# Side-chain swaps in a minibinder against a bacterial KTSC domain-containing protein

The target is a bacterial KTSC domain-containing protein.

Target sequence: MIMQPVASSNLVSVGYDDSVNTLYIQFRNGTYKYYNVPNNVYRGLLNAPSKGRYHDAFIKNRYQYSRA

Starting binder sequence: NDEELEGLTAEEFSGAMVDMIFDMSEQGISARAIKRRLARLTRKAYRRFRAKGDRDSMDFIRSNYPLLLALVERLAEEAANQ

The two are predicted to dock like this:
């Protein structure tokens, strides 16, 4: 799994491990793992014009997470 | 604006709806008005994917709709507490 830099004021990079449906998001203050995230939600994040807004709407309180 | 949405994938549409909701909320537009526009645009998108037989896109939009409604309510609540 490789982290991809993204154009965002809040997110620095994202990665996704298809084998275990785990989304990684690097914020300016640390990296977080989100568990059981469907691939199409990850693709939605990548395609979102504002990834911070997308994370807030669809990821932040929807999936269990831990600090990576 | 409605025609710009017709070419979007379900993923792109959902992201556009998030941005619309934030933008309208920042402009002071009521939760009721935001929900009405969201409902109209979502129904149109759903019908478009149904016409194509695109079940995955239909399911994605359907699963996201409650989250978008919750976003509208949360932003309205936050604005009222400022």
């Amino acid at each position: 799994m490789i982290m991809q830099p993204v154009a965002s004021s809040n997110l620095v990079s994202v990665g996704y491990d298809d084998s275990v449906n785990t989304l990684y998001i690097q914020f300016r203050n640390g990296t977080y793992k989100y568990y059981n995230v469907p691939n199409n939600v990850y693709r939605g994040l990548l395609n979102a014009p504002s990834k911070g807004r997308y994370h807030d709407a669809f990821i932040k309180n929807r999936y269990q997470y831990s600090r990576a | 604006n409605d025609e710009e949405l017709e070419g979007l994938t379900a993923e792109e549409f959902s992201g556009a709806m998030v941005d619309m909701i934030f933008d309208m909320s920042e402009q002071g537009i009521s939760a009721r008005a935001i929900k009405r526009r969201l409902a109209r645009l979502t129904r149109k998108a759903y019908r478009r994917f149904r016409a194509k037989g695109d079940r995955d896109s239909m399911d994605f939009i359907r699963s996201n709709y409650p989250l978008l409604l919750a976003l509208v309510e949360r932003l309205a609540e936050e604005a009222a507490n400022q």

All structures described here, and every gain, loss or lack of change, are computed estimates rather than measurements.

## Round 1

With E to D at position 11 and F to Y at position 22, the binder is predicted to form a looser complex than the starting design. Binder D11 keeps the salt bridge to target R43, while Y22 still lies against target R53 and adds a hydrogen bond to D56. These contacts do not explain the decline. The starting design remains the baseline.

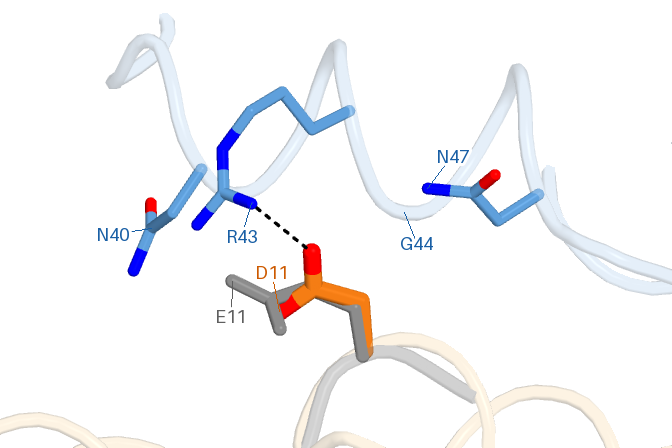
E to D at position 11, with the old side chain gray, the new one orange, and target N40, R43, G44 and N47 blue. Dashes in these pictures mark polar contacts in a single prediction; the text counts only contacts that most of the models share.

## Round 2

With S to T at position 14 and N to M at position 64 installed, the design is expected to bind better. Binder T14 only grazes target F58, where serine packed, but M64 keeps its F58 contact and also reaches target V41. A nonpolar side chain probably suits this hydrophobic patch better than an amide, although neither swap is tested alone. Both enter the baseline.

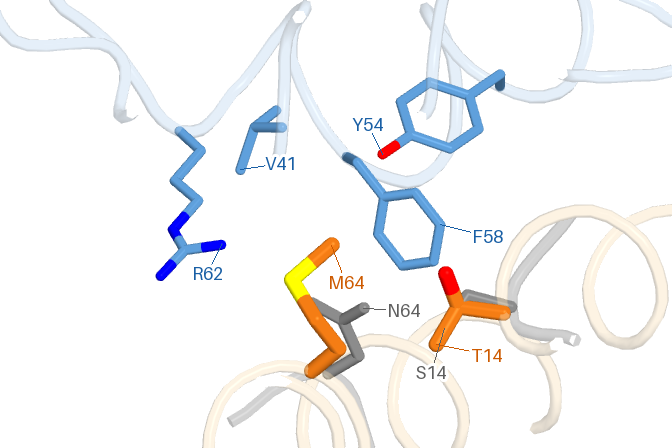
N to M at position 64 and S to T at position 14, near target V41, Y54, F58 and R62.

## Round 3

After M to F at position 64 and L to Y at position 71, the modelled interface is much less stable. Binder F64 adds contact with target N40, and Y71 rests on target A57, which leucine hardly reached. Despite some gains elsewhere, the losses include the salt bridge from binder E26 to target R53. Fitting both rings may shift the binder, and neither is kept.

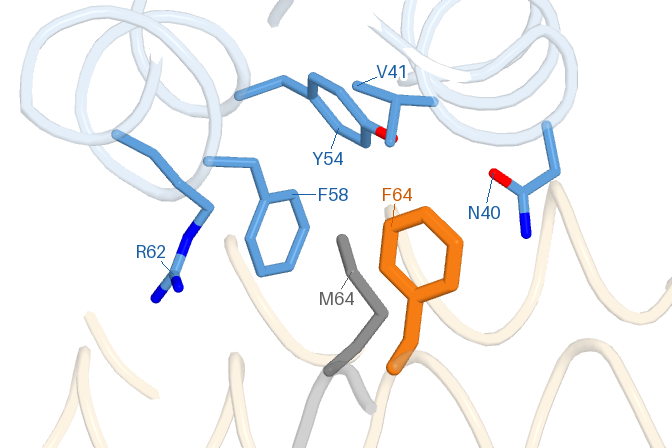
M to F at position 64, near target N40, V41 and F58.

## Round 4

Swapping L to V at position 71 leaves a weaker predicted binder. Valine meets target A57 more closely, while binder F60 parts from target V41. A β-branched residue may sit poorly in the binder's fourth helix, and closer contact with A57 is evidently not enough. Leucine stays.

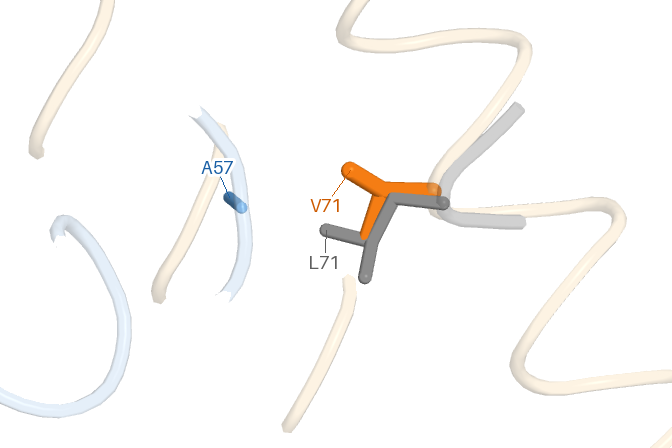
L to V at position 71, beside target A57.

## Round 5

With E to Q at position 12, the computed grip neither tightens nor loosens. Both side chains lie against target N47, suggesting that this contact does not need a charge. The baseline is unchanged.

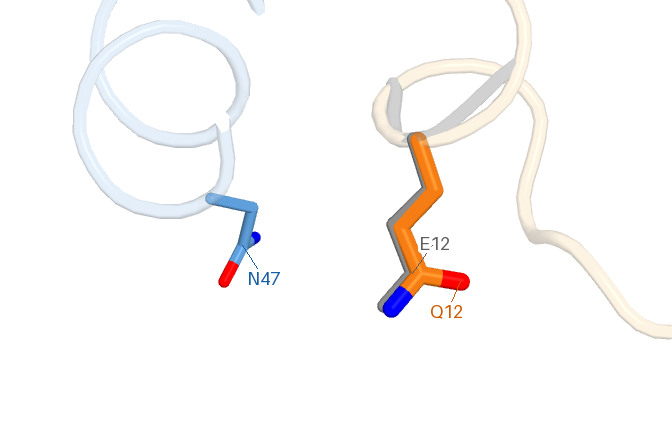
E to Q at position 12, beside target N47.

## Round 6

The complex bearing S to A at position 57 and L to Y at position 71 is predicted to be looser than the baseline. Binder position 57 has no lasting target contact in either form. As in round 3, Y71 settles on target A57 while binder E26 loses its bridge to target R53, which casts suspicion on the bulky tyrosine. Both swaps are dropped.

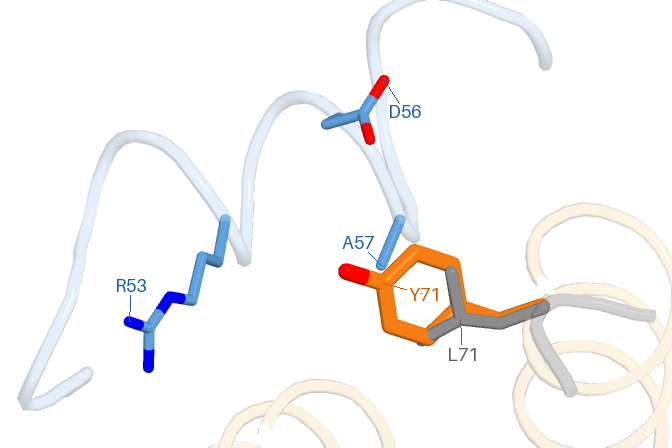
L to Y at position 71, near target R53, D56 and A57.

## Round 7

With Q to E at position 27 and M to F at position 64 in place, the design is expected to bind about equally well. Binder residue 27 stays out of steady contact, and F64 covers target V41 and F58 as methionine did. The ring appears tolerated, but neither swap is adopted.

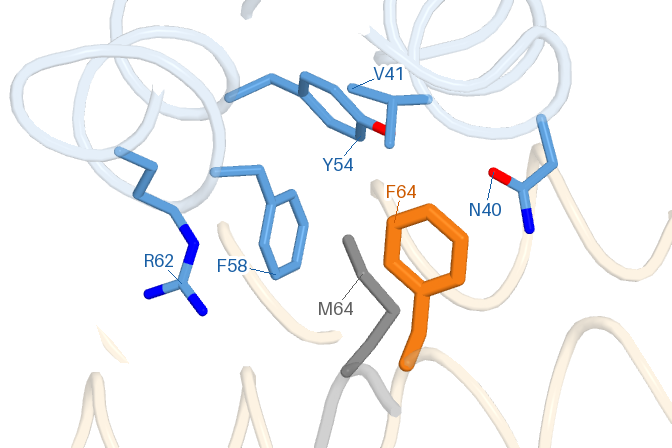
M to F at position 64, with target V41, Y54 and F58.

## Round 8

After E to R at position 11 and L to E at position 67, the computed interface is far less stable. Binder R11 hydrogen-bonds to target N40 but gives up the R43 salt bridge, placing like charges together. Binder E67 gains a bridge to target R62, yet brings a carboxylate against hydrophobic F58. Either mismatch could be costly, and the baseline stands.

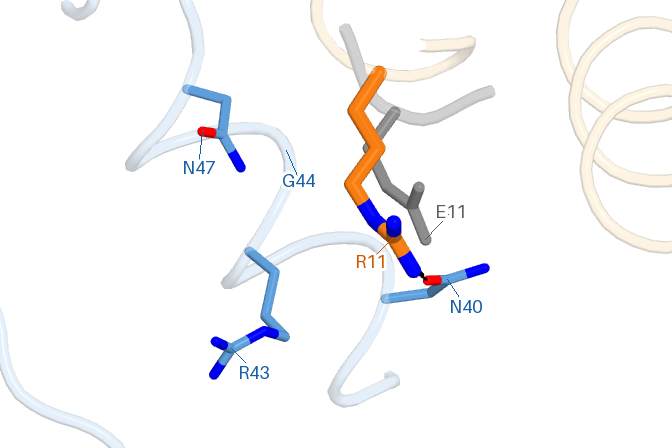
E to R at position 11, near target N40, R43 and G44.

## Round 9

Swapping F to Y at position 22 and L to Q at position 68 weakens predicted binding. Binder Y22 stays on target R53, this time without bonding to D56, and Q68 stays on target F58. Partly burying a new polar group without a partner may account for the loss. Neither swap is retained.

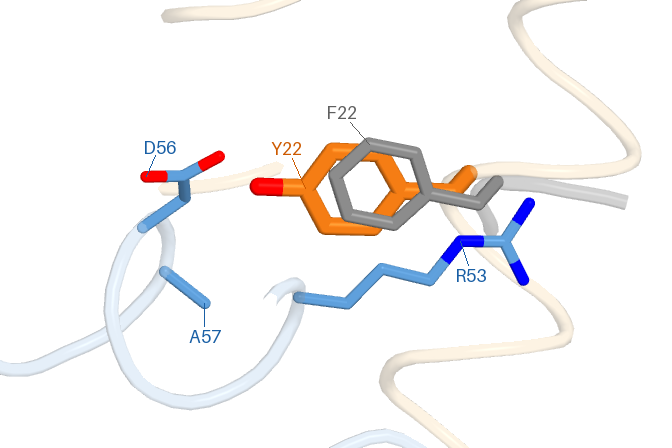
F to Y at position 22, near target R53, D56 and A57.

## Round 10

With L to P at position 67 and R to H at position 74, the predicted grip loosens sharply, and the binder can no longer be placed reliably. Binder L67 had touched target F58 and R62, and R74 had paired with target D56. Proline probably disrupts the helix, while histidine lacks arginine's reach and dependable charge. Both are discarded.

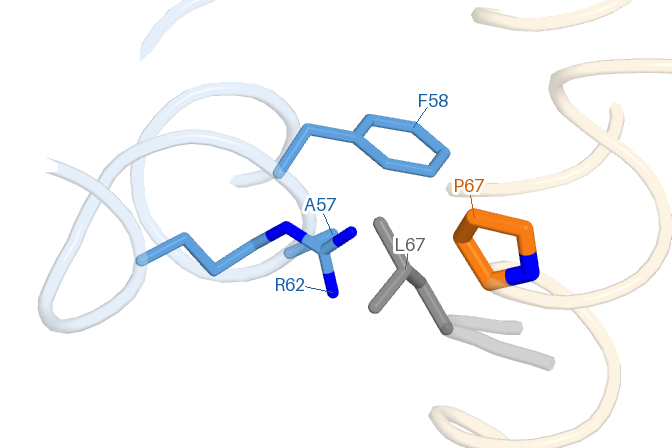
L to P at position 67, with target A57, F58 and R62.

## Round 11

The complex bearing V to L at position 18 and F to E at position 22 is predicted to be far looser, with no trustworthy binding geometry. In the baseline, which is kept, binder V18 nestles among target R53, A57 and F58, and F22 lies on R53. Leucine may crowd that site, and glutamate removes a broad packing surface.

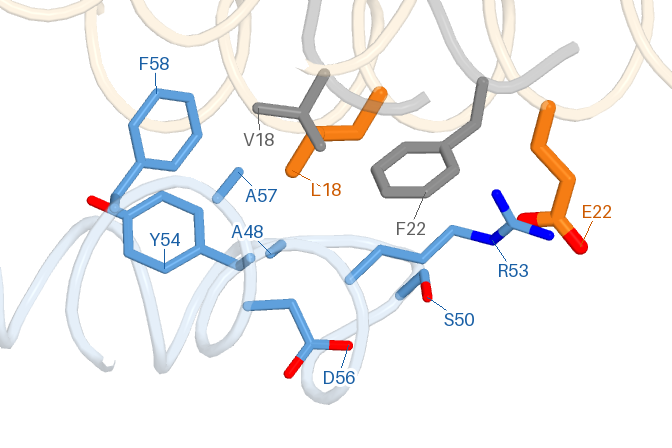
V to L at position 18 and F to E at position 22, with target R53, A57 and F58.

## Round 12

With E to I at position 12 and D to F at position 23 installed, the design is expected to be an inferior binder. Binder I12 preserves contact with target N47, but F23 forfeits the salt bridge to target R53 and finds no steady partner. The lost charge pair is the likelier cause. Neither swap carries forward.

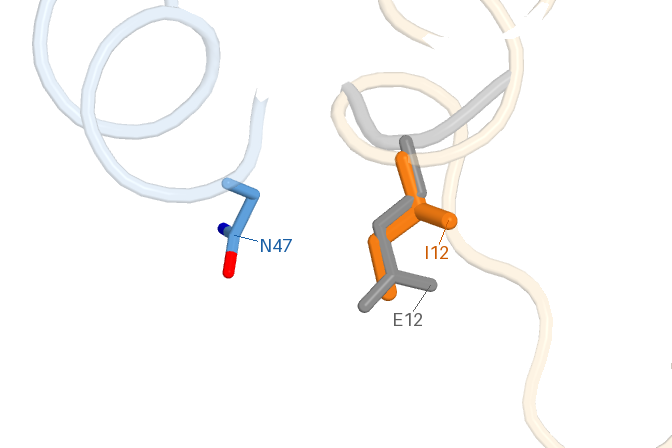
E to I at position 12, beside target N47.

## Round 13

After D to A at position 19 and F to Y at position 22, the modelled interface is much less stable. Binder A19 still touches target P49 but cannot bridge to R53. The hydrogen bond from binder Y22 to target D56 apparently fails to compensate, and the tyrosine may itself contribute to the loss. The baseline holds.

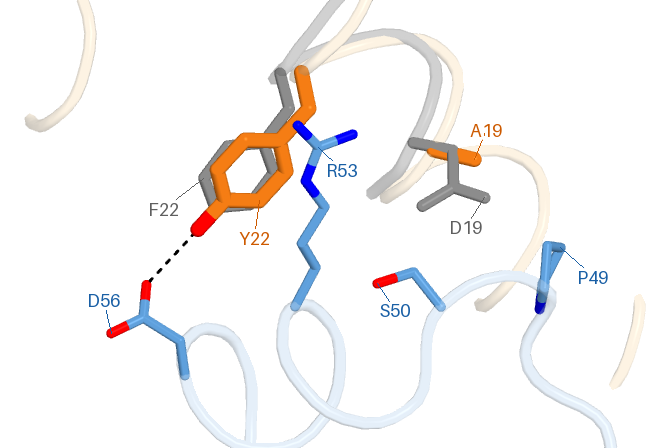
F to Y at position 22 and D to A at position 19, near target P49, R53 and D56.

## Round 14

Swapping M to F at position 64 and L to H at position 68 leaves a stronger predicted binder. Binder F64 reaches target N40 as well as V41 and F58, H68 keeps the F58 contact, and binder S63 gains a hydrogen bond to N40. Binder E11 and F60 also shift their packing partners. Since F64 brought no gain in round 7, histidine or the pairing may be responsible. Both join the baseline.

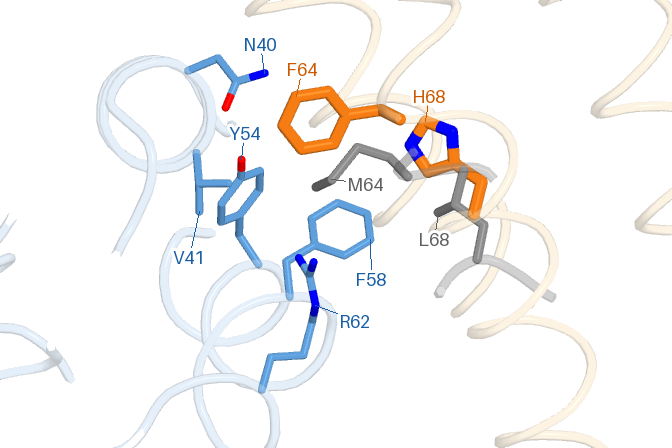
M to F at position 64 and L to H at position 68, near target N40, V41 and F58.

## Round 15

With D to N at position 23 and L to F at position 67, the computed grip loosens greatly. Binder N23 offers target R53 a hydrogen bond in place of a salt bridge. Binder F67 adds contact with target R62, while V18 loses target A57. Lost charge, added bulk or both may be to blame, and neither swap is kept.

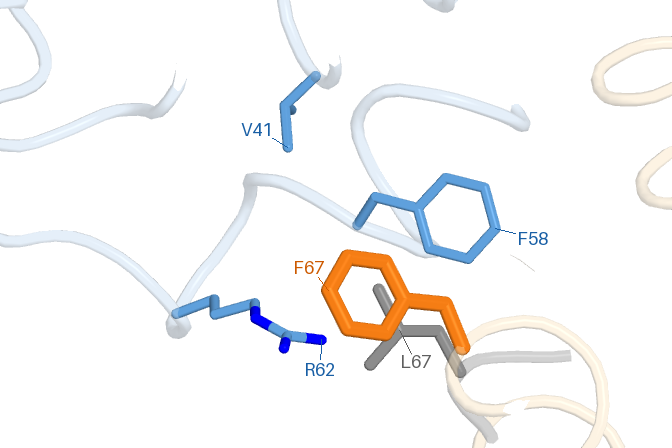
L to F at position 67, near target V41, F58 and R62.

## Round 16

The complex bearing S to A at position 63 and F to M at position 64 is predicted to be much looser. Binder A63 cannot hydrogen-bond to target N40, M64 retains only target F58, and binder V18 slips off target A57. This suggests that the hydroxyl and ring together help seat the fourth helix. Binder S63 and F64 remain.

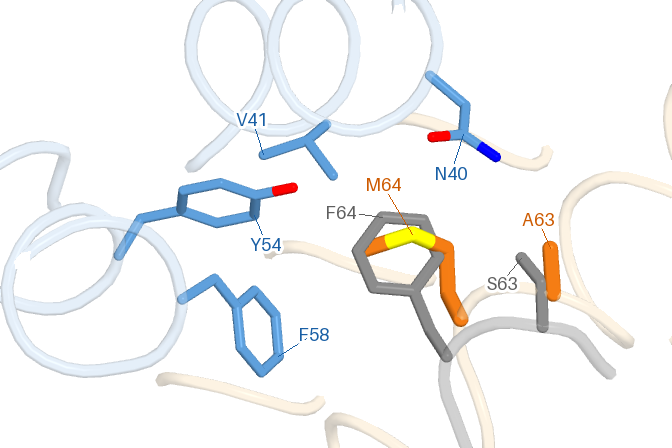
F to M at position 64 and S to A at position 63, near target N40, V41 and F58.

## Round 17

With E to D at position 12 and V to A at position 18 installed, the design is expected to bind far worse, and its placement becomes uncertain. Binder E12 had only brushed target N47, whereas V18 sat among target R53, Y54, A57 and F58. A cavity left by alanine is the more plausible cause. The baseline is retained.

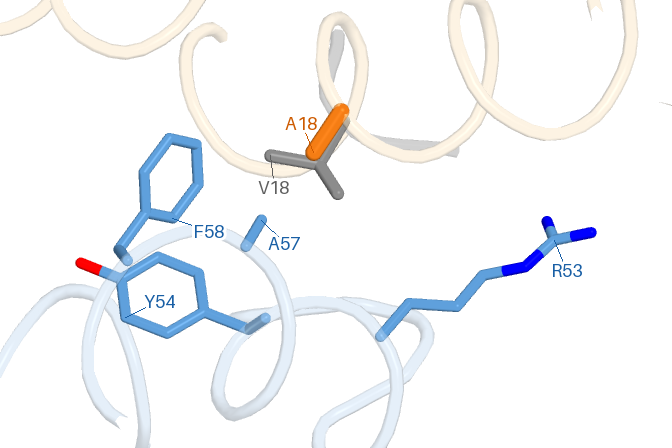
V to A at position 18, with target R53, Y54, A57 and F58.

## Round 18

After A to V at position 16, the modelled interface is more stable. Alanine scarcely reached target P49, whereas valine rests against its ring, and binder D19 gives up its own P49 contact. A larger nonpolar group probably matches the proline better. This swap is carried forward.

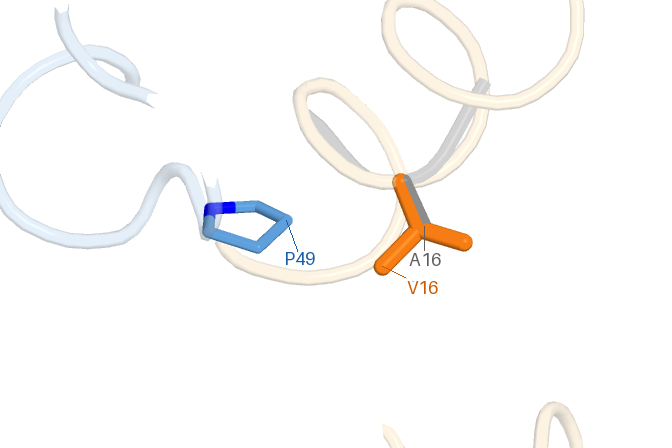
A to V at position 16, beside target P49.

## What the target wants from a binder

The best design carries T14, V16, F64 and H68, and is predicted to bind far better than the start, with a confidently modelled interface.

Final binder sequence: NDEELEGLTAEEFTGVMVDMIFDMSEQGISARAIKRRLARLTRKAYRRFRAKGDRDSMDFIRSFYPLHLALVERLAEEAANQ

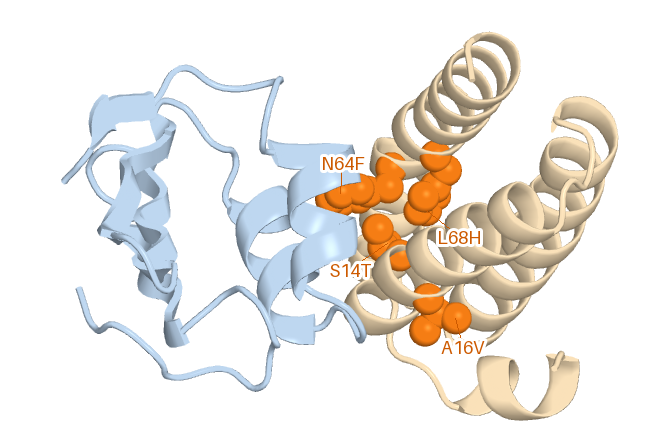
The final complex, with the target pale blue, the binder pale orange and side chains that differ from the start as orange spheres.

On the binder's second helix, the predictions favor acidic D19, D23 and E26 around target R53, and E11 opposite target R43. Nonpolar packing complements these charges, with binder V16 on target P49, V18 fitted beside target A57 and F58, and F22 along R53.

On the fourth helix, they favor binder F64 together with H68, flanked by L67, around target F58. Binder F60 and the S63 hydroxyl meet target N40, L71 meets target A57, and R74 pairs with target D56.

The predictions disfavor removing the acids that face the target's arginines, resizing binder V18, and placing tyrosine at 22, valine or tyrosine at 71, or proline, glutamate or phenylalanine at 67. Most of these preferences come from paired swaps, so individual contributions remain inferences.